Student: A tryptophan sits among the helices at this site on NikE, a bacterial nickel import ATP-binding protein. What suits that surface?

The target: MSTLFEARNISFGYDPKKLVLDRVSITIGEGERVGIIGPSGCGKSTLARIMGGYIASQSPGNSAGYTGEILFEGKPLAREGYCPVQLVYQHPERAVNPRWKMGRTLTEAWQLATKFPTQPDEALLRTMGIEREWFERYPAELSGGEIQRFCLARALGPRTRIILADEISTMLDVITQAQIWQALLAITAERGLGLLVITHNPHLAEKICSRILKFEDLKSVEN

The starting minibinder: MKKREEERFKETKKKLEELYEELKEKEEKNKGYSSDDEEDDAIKLLELYFEIEKIRKKREKEKRR

Predicted complex (target, then binder):
């Protein structure tokens, strides 16, 4: 099977004189679980944001963007509509609109994914441990773990092909961490999704990923 | 031996239930339980989940024969 996703020669810096990423390349195969390990603050989350479409490429009107290419199934990745590459953040409370009920947050995202008004299927909700009564709650009425379950469900729309999991369990209690990973791994295996796991914990990466990359090995310090 | 595999499956499920209750109690006490320690403990739960799933898949293959 060929490469599903490729970030090719990605360079970026928040300060134009200081690159955070310098010609970084990474691939994710279909159904492949890839781990990236490294110390906090080294640029792993920045790479995930670029891969997830949250940092734009350089263009005539945007000299602050990244350089390099993002390819999906061998072609430039289209960011219009529902993106098949979905990023799940470390801080779930920062990933949701605090003024929206959780049901609205999930339904709006799934409507984008399916082109029709639709609800997530009951099997997904059951696997994620999401209760229907939570749909009427605002984020402030839920725990971080409950919000993260919604964020994962939001990211697991029917057109999703790759999940980028950026330290998604670190801020959660131990039971919730295990449950979230069990659910995510079950769904990604069932649907053949690619999974990128960004973590500082090499034990986690070794347990769930088939290929593990050290972030410092991805960076080019000299061209 | 099928009986040994069934006993191992049941014992693994019991270990999972026991670990779950142990970690739930540890979390409720809040005695300097760091995020790194929590993650390592969550990995222990994942290991048991994986073992149960491995046995379940083997049993499903044997039933289809």
């Amino acid at each position: 099977m060929s490469t599903l996703f490729e970030a090719r020669n990605i360079s970026f810096g928040y300060d134009p004189k200081k690159l955070v990423l310098d010609r970084v390349s990474i691939t994710i195969g279909e159904g492949e679980r890839v781990g990236i390990i490294g110390p906090s603050g080294c640029g792993k989350s920045t790479l995930a944001r670029i891969m997830g479409g949250y940092i734009a490429s350089q263009s005539p009107g945007n000299s602050a963007g990244y350089t390099g290419e993002i390819l999906f199934e061998g072609k430039p990745l289209a960011r219009e509509g529902y993106c098949p590459v979905q990023l799940v953040y470390q801080h779930p409370e920062r990933a949701v609109n605090p003024r929206w009920k959780m049901g609205r947050t999930l339904t709006e995202a799934w409507q984008l994914a399916t082109k029709f008004p639709t609800q997530p299927d009951e099997a997904l909700l059951r696997t994620m441990g999401i209760e229907r009564e939570w749909f009427e709650r605002y984020p402030a009425e839920l725990s971080g773990g409950e919000i993260q379950r919604f964020c994962l469900a939001r990211a697991l729309g029917p057109r999703t092909r790759i999940i980028l999991a950026d330290e998604i369990s670190t801020m959660l209690d131990v039971i919730t961490q295990a449950q979230i990973w069990q659910a995510l791994l079950a769904i990604t295996a069932e649907r053949g999704l690619g999974l990128l796991v960004i973590t500082h914990n090499p034990h986690l990466a070794e347990k769930i990923c088939s290929r593990i990359l050290k972030f410092e090995d991805l960076k080019s310090v000299e061209n | 031996m099928k009986k040994r595999e069934e006993e191992r499956f049941k014992e693994t499920k019991k270990k999972l239930e026991e670990l779950y209750e142990e970690l739930k109690e540890k979390e409720e006490k809040n005695k300097g339980y760091s995020s790194d320690d929590e993650e390592d403990d969550a990995i222990k739960l994942l290991e048991l989940y994986f073992e149960i799933e491995k046995i379940r898949k083997k049993r499903e293959k044997e039933k289809r024969r």

Tutor: All structures and outcomes here are model predictions, so experiments might show something different. The binder, residues 1 to 65, sets two helices against a largely nonpolar target patch including Val174, Ile175, Trp181 and Leu204, bordered by Asn201, His203 and Lys207.

Student: Would the L23A, E39D, E47Y, F50Y variant be predicted to bind more weakly or more strongly than the start?

Tutor: Much more weakly, the prediction suggests. It has no reliable placement, so its contacts are unknown. Trimming Leu23, which meets target Val174, and removing Glu47's salt bridge to target Lys207 are plausible costs.

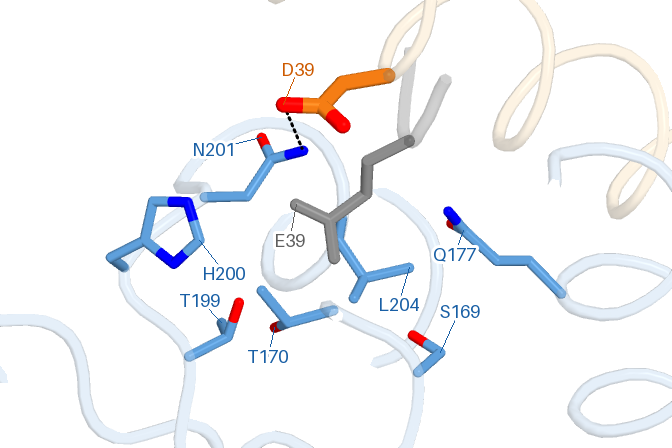
E39D near target His200 and Asn201, with the old side chain gray, the new one orange and target residues blue. Only one of the repeated predictions is pictured each time, with dashes for its possible hydrogen bonds; only those that persist from model to model count as bonds in the text.

Student: Does combining D36T, E39Q, E47W and Y49L weaken or strengthen modelled binding?

Tutor: It weakens predicted binding and leaves the docking uncertain. The Lys207 salt bridge again becomes impossible, and the hydrogen bonds from Asp36 and Glu39 to target His200 and Asn201 may suffer.

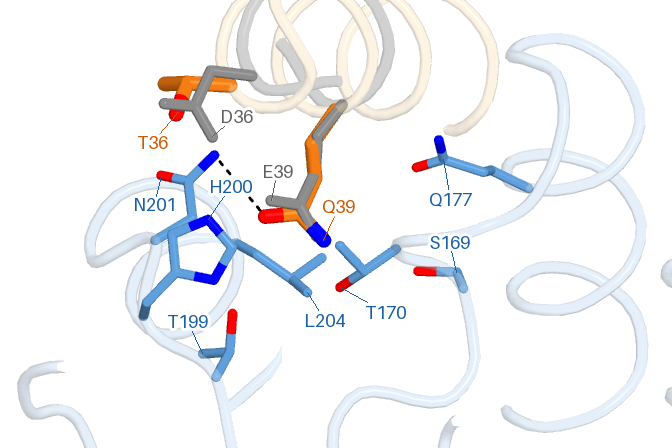
E39Q and D36T near target His200 and Asn201.

Student: Judge E38D, E39D, A42S and I43N: is binding expected to drop?

Tutor: Yes, predicted binding drops sharply, with no dependable arrangement. Ile43 normally rests against target His203, Leu204 and Lys207, and polar asparagine may fit poorly there, though any of the four substitutions could contribute.

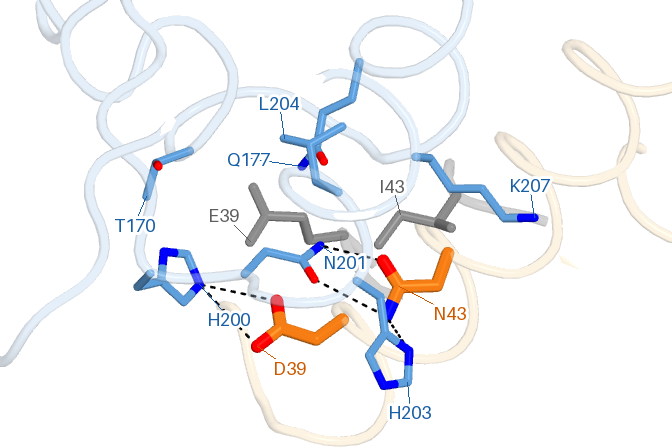
E39D and I43N near target Asn201, Leu204 and Lys207.

Student: True or false: Y33L, D40L, A42Y and L46Y are predicted to make a weaker binder.

Tutor: True, far weaker in the prediction, and without a settled position. Ala42 lies against target Gln177 and Ala178, and Leu46 against Trp181 and Gln182, so two tyrosines might crowd that helix.

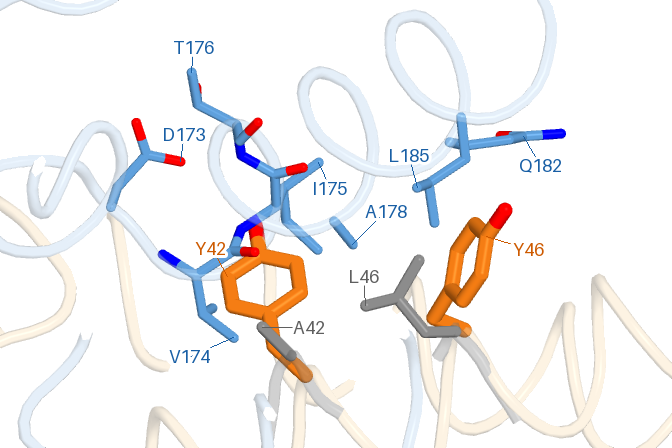
L46Y and A42Y laid onto the earlier design's pose, near target Ala178 and Gln182.

Student: How would you characterise E39L, D40L, A42V and I43Q?

Tutor: Impaired binding is predicted. The new contacts are unclear, but leucine side chains cannot make the hydrogen bonds that Glu39 and Asp40 form with target Asn201, and position 43 turns polar.

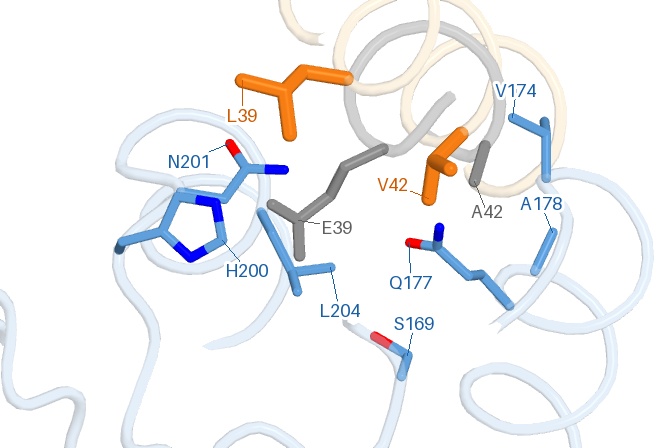
E39L and A42V near target Gln177, Ala178 and Asn201.

Student: Is D36E alone an improvement or a regression?

Tutor: Neither; its predicted binding is on par. Glu36 loses aspartate's hydrogen bond to target His200 and finds no steady partner, while binder Ala42 gains contact with Val174. That bond seems dispensable, but the start remains the working design.

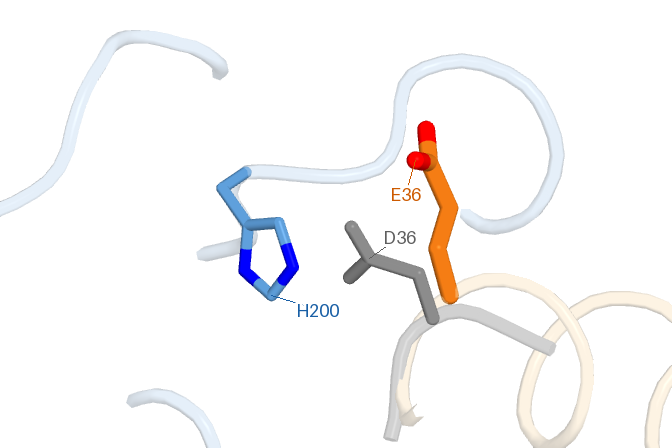
D36E beside target His200.

Student: Would the Y20E, E53H variant be expected to bind more weakly or more strongly?

Tutor: More strongly in the prediction, and both substitutions enter the working design. Glu20 keeps tyrosine's contact with target Ile175. His53 grazes target Gln182 and Ala186, where Glu53 has no lasting contact. That may extend the interface, although such light contact hardly explains the gain.

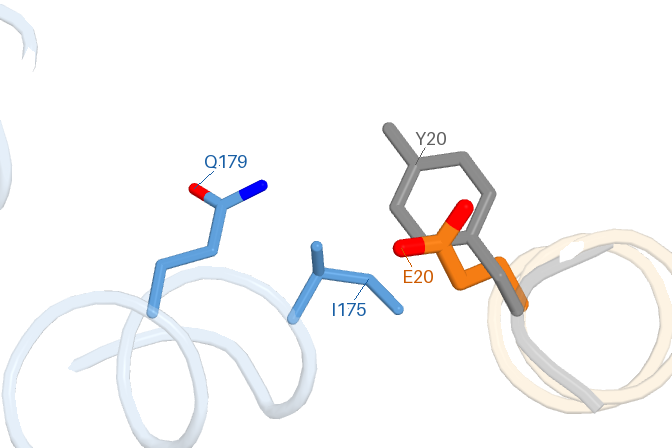
Y20E near target Ile175 and Gln179.

Student: Does adding E27Y, E39Q, I43V and L45Y weaken or strengthen computed binding?

Tutor: It greatly weakens predicted binding, and no clear complex emerges. Glu27 hydrogen-bonds to the backbone of target Val174, while Leu45 nestles against Val174, Ile175 and Ala178. Bulky tyrosines could disturb both.

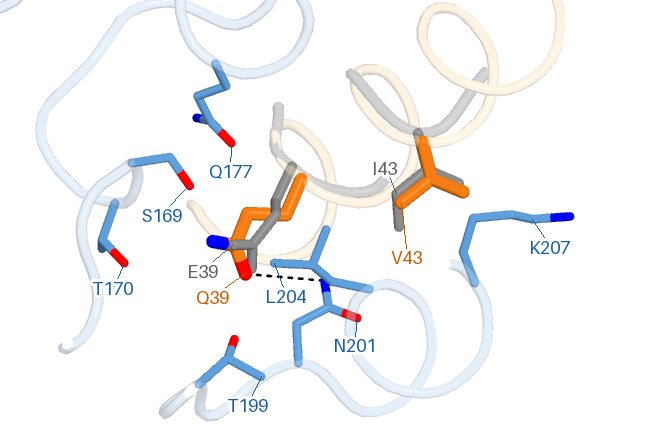
E39Q and I43V near target Asn201, Leu204 and Lys207.

Student: Judge I43Q by itself: does predicted binding drop?

Tutor: Yes, steeply, according to the model, which cannot place it reliably. This step isolates position 43. Isoleucine offers hydrocarbon to target His203, Leu204 and Lys207, whereas a buried glutamine amide probably sheds water without gaining compensating hydrogen bonds.

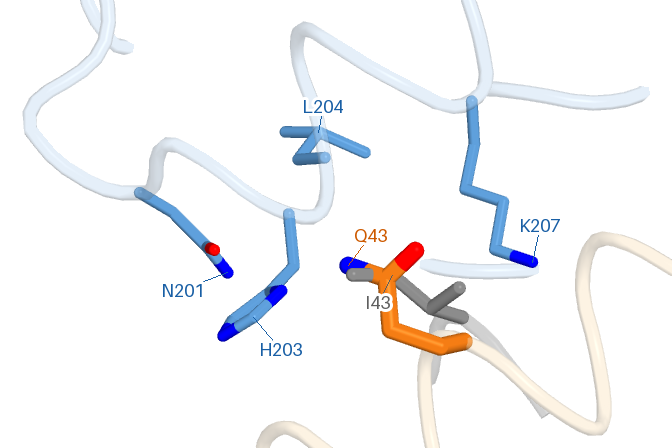
I43Q near target His203, Leu204 and Lys207.

Student: True or false: E27Q, A42L, L45S and F50Y weaken modelled binding.

Tutor: True, it is expected to be far weaker, with the geometry unresolved. Small, polar serine probably cannot cover target Val174, Ile175 and Ala178 as Leu45 does, though its effect isn't separated from the others.

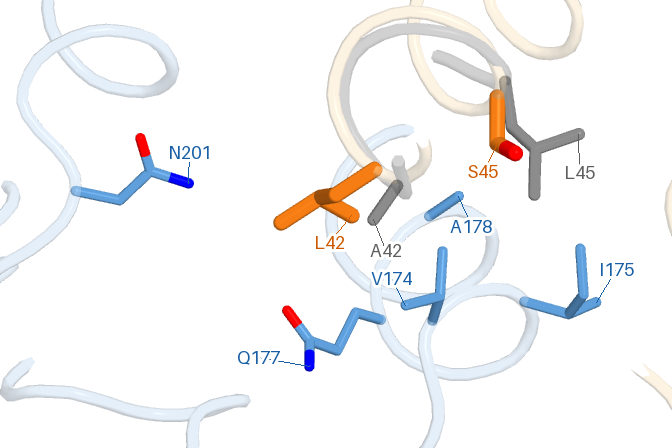
A42L and L45S near target Val174, Ile175 and Ala178.

Student: Characterise the outcome of E20S, E27Q, E38D and E39Y.

Tutor: Severely impaired binding is predicted, with no trustworthy placement. Serine may lose Glu20's reach to target Ile175, and the hydrogen bonds from Glu27 to Val174 and Glu39 to Asn201 are at risk.

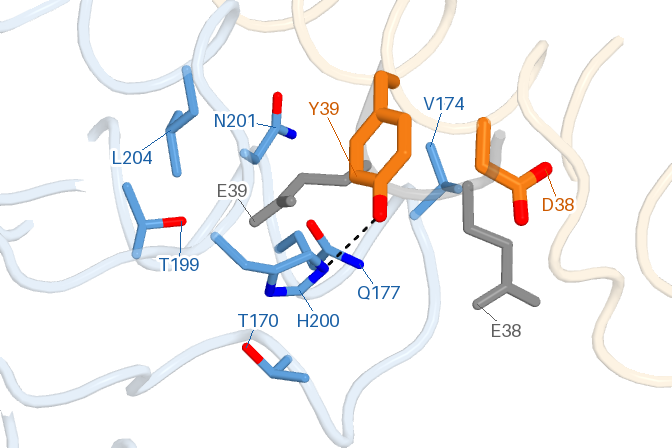
E39Y and E38D near target Val174, Gln177 and Asn201.

Student: Is E38Q an improvement or a regression?

Tutor: A predicted improvement, and it joins the working design. Both side chains only brush target Leu172, Val174 and Gln177, so the contacts don't explain it. Removing negative charge in the neighbourhood of target Asp173 might help.

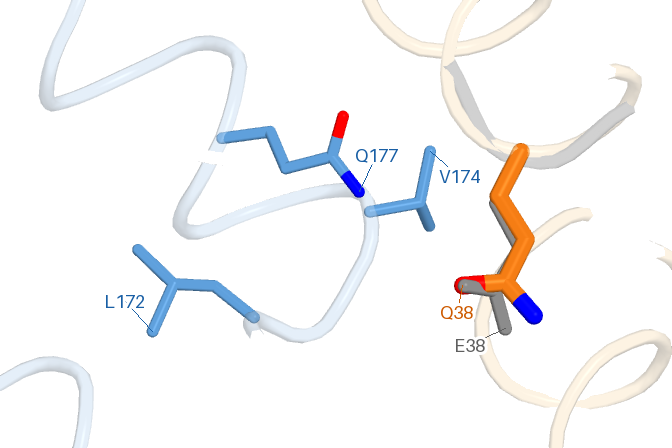
E38Q near target Leu172, Val174 and Gln177.

Student: Is the L23I, K24R, D40L, A42M variant predicted to bind more weakly or more strongly?

Tutor: Stronger binding is expected, and all four are kept. In the preceding design Ala42 meets only target Gln177; flexible Met42 also reaches Val174, Ala178, Trp181 and Leu204. Ile23 adds Ile175 to its Val174 contact, and Arg24 stays against Ile175. Leu40 trades hydrogen bonds to Asn201 and His203 for packing against His203.

Binder Asp36 and Glu39 lose their hydrogen bonds too, though Glu39 no longer sits close to the like charge of target Glu167. Broader nonpolar contact plausibly outweighs the lost bonds, but no single substitution can take the credit.

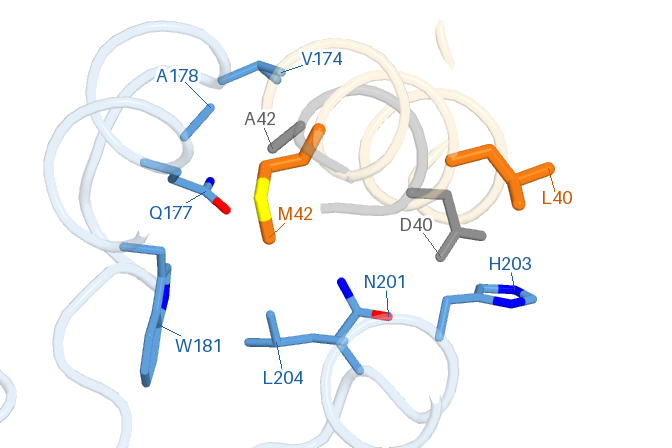
A42M and D40L near target Trp181, His203 and Leu204.

Student: Does combining E39L, D41E, M42K and K57E weaken or strengthen predicted binding?

Tutor: It weakens modelled binding drastically, leaving no convincing fit. Positions 41 and 57 scarcely reach the target, so likelier causes are lysine's charge in Met42's largely nonpolar niche, or leucine beside polar target Asn201.

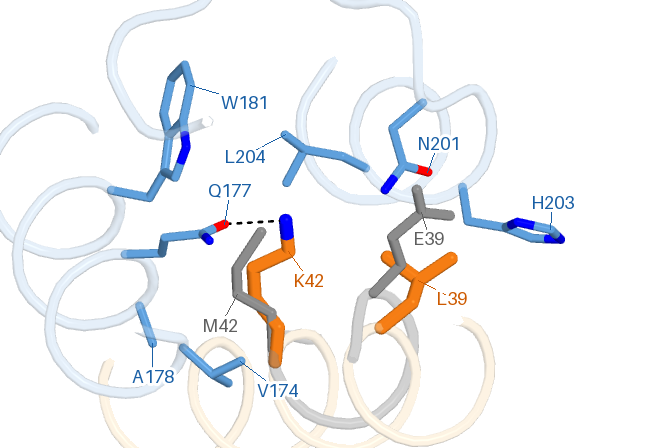
M42K and E39L near target Trp181, Asn201 and Leu204.

Student: Judge D36E, E39D, I43V and F50I: is binding expected to drop?

Tutor: No, predicted binding climbs, and all four are kept. Glu36 hydrogen-bonds to target His203, which Asp36 only skims. Asp39 stays against Asn201 and adds a backbone hydrogen bond. Val43 preserves isoleucine's partners, while Ile50 lightly touches Leu185 as well as Gln182.

The new hydrogen bonds may explain the gain. Context seems to matter, since D36E is neutral in the starting design, and E39D and I43V both appear in losing combinations.

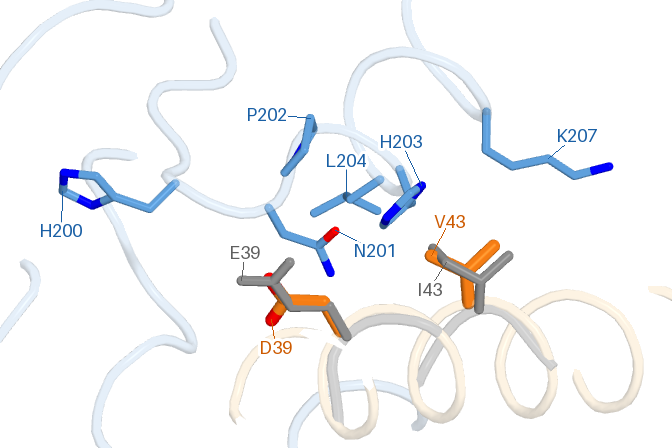
I43V and E39D near target Asn201, His203, Leu204 and Lys207.

Student: Which design is best overall?

Tutor: This working design, predicted to bind far better than the start: MKKREEERFKETKKKLEELEEEIREKEEKNKGYSSEDQDLDMVKLLELYIEIHKIRKKREKEKRR

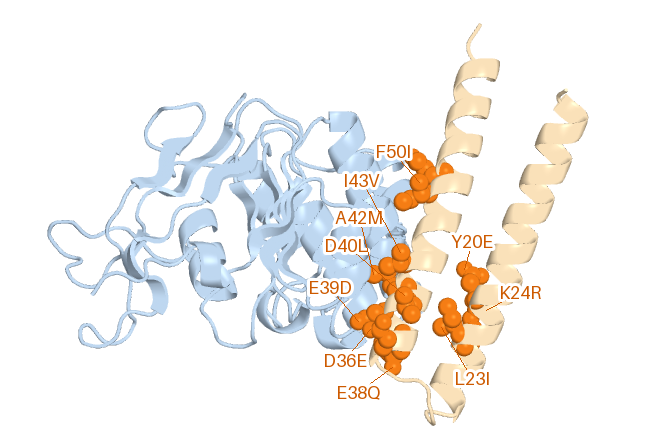
The final complex, with the target pale blue, the binder pale orange and side chains that differ from the start as orange spheres.

Student: So what does this target want from a binder?

Tutor: The predictions favor a nonpolar core on the binder: methionine at 42 reaching target Trp181 and Leu204, valine or isoleucine at 43, leucines at 45 and 46, and isoleucine at 23 against target Val174 and Ile175.

Around it, they favor neutral glutamine at 38 and polar binder-to-target pairs: Glu27 with the Val174 backbone, Glu36 with His203, Asp39 with Asn201, Glu47 with Lys207, and Tyr49 with Gln179.

The clearest thing to avoid is a polar amide at 43. With less certainty, because those substitutions come in groups, the predictions also disfavor lysine or tyrosine at 42, serine or tyrosine at 45, and giving up the glutamates at 27 and 47.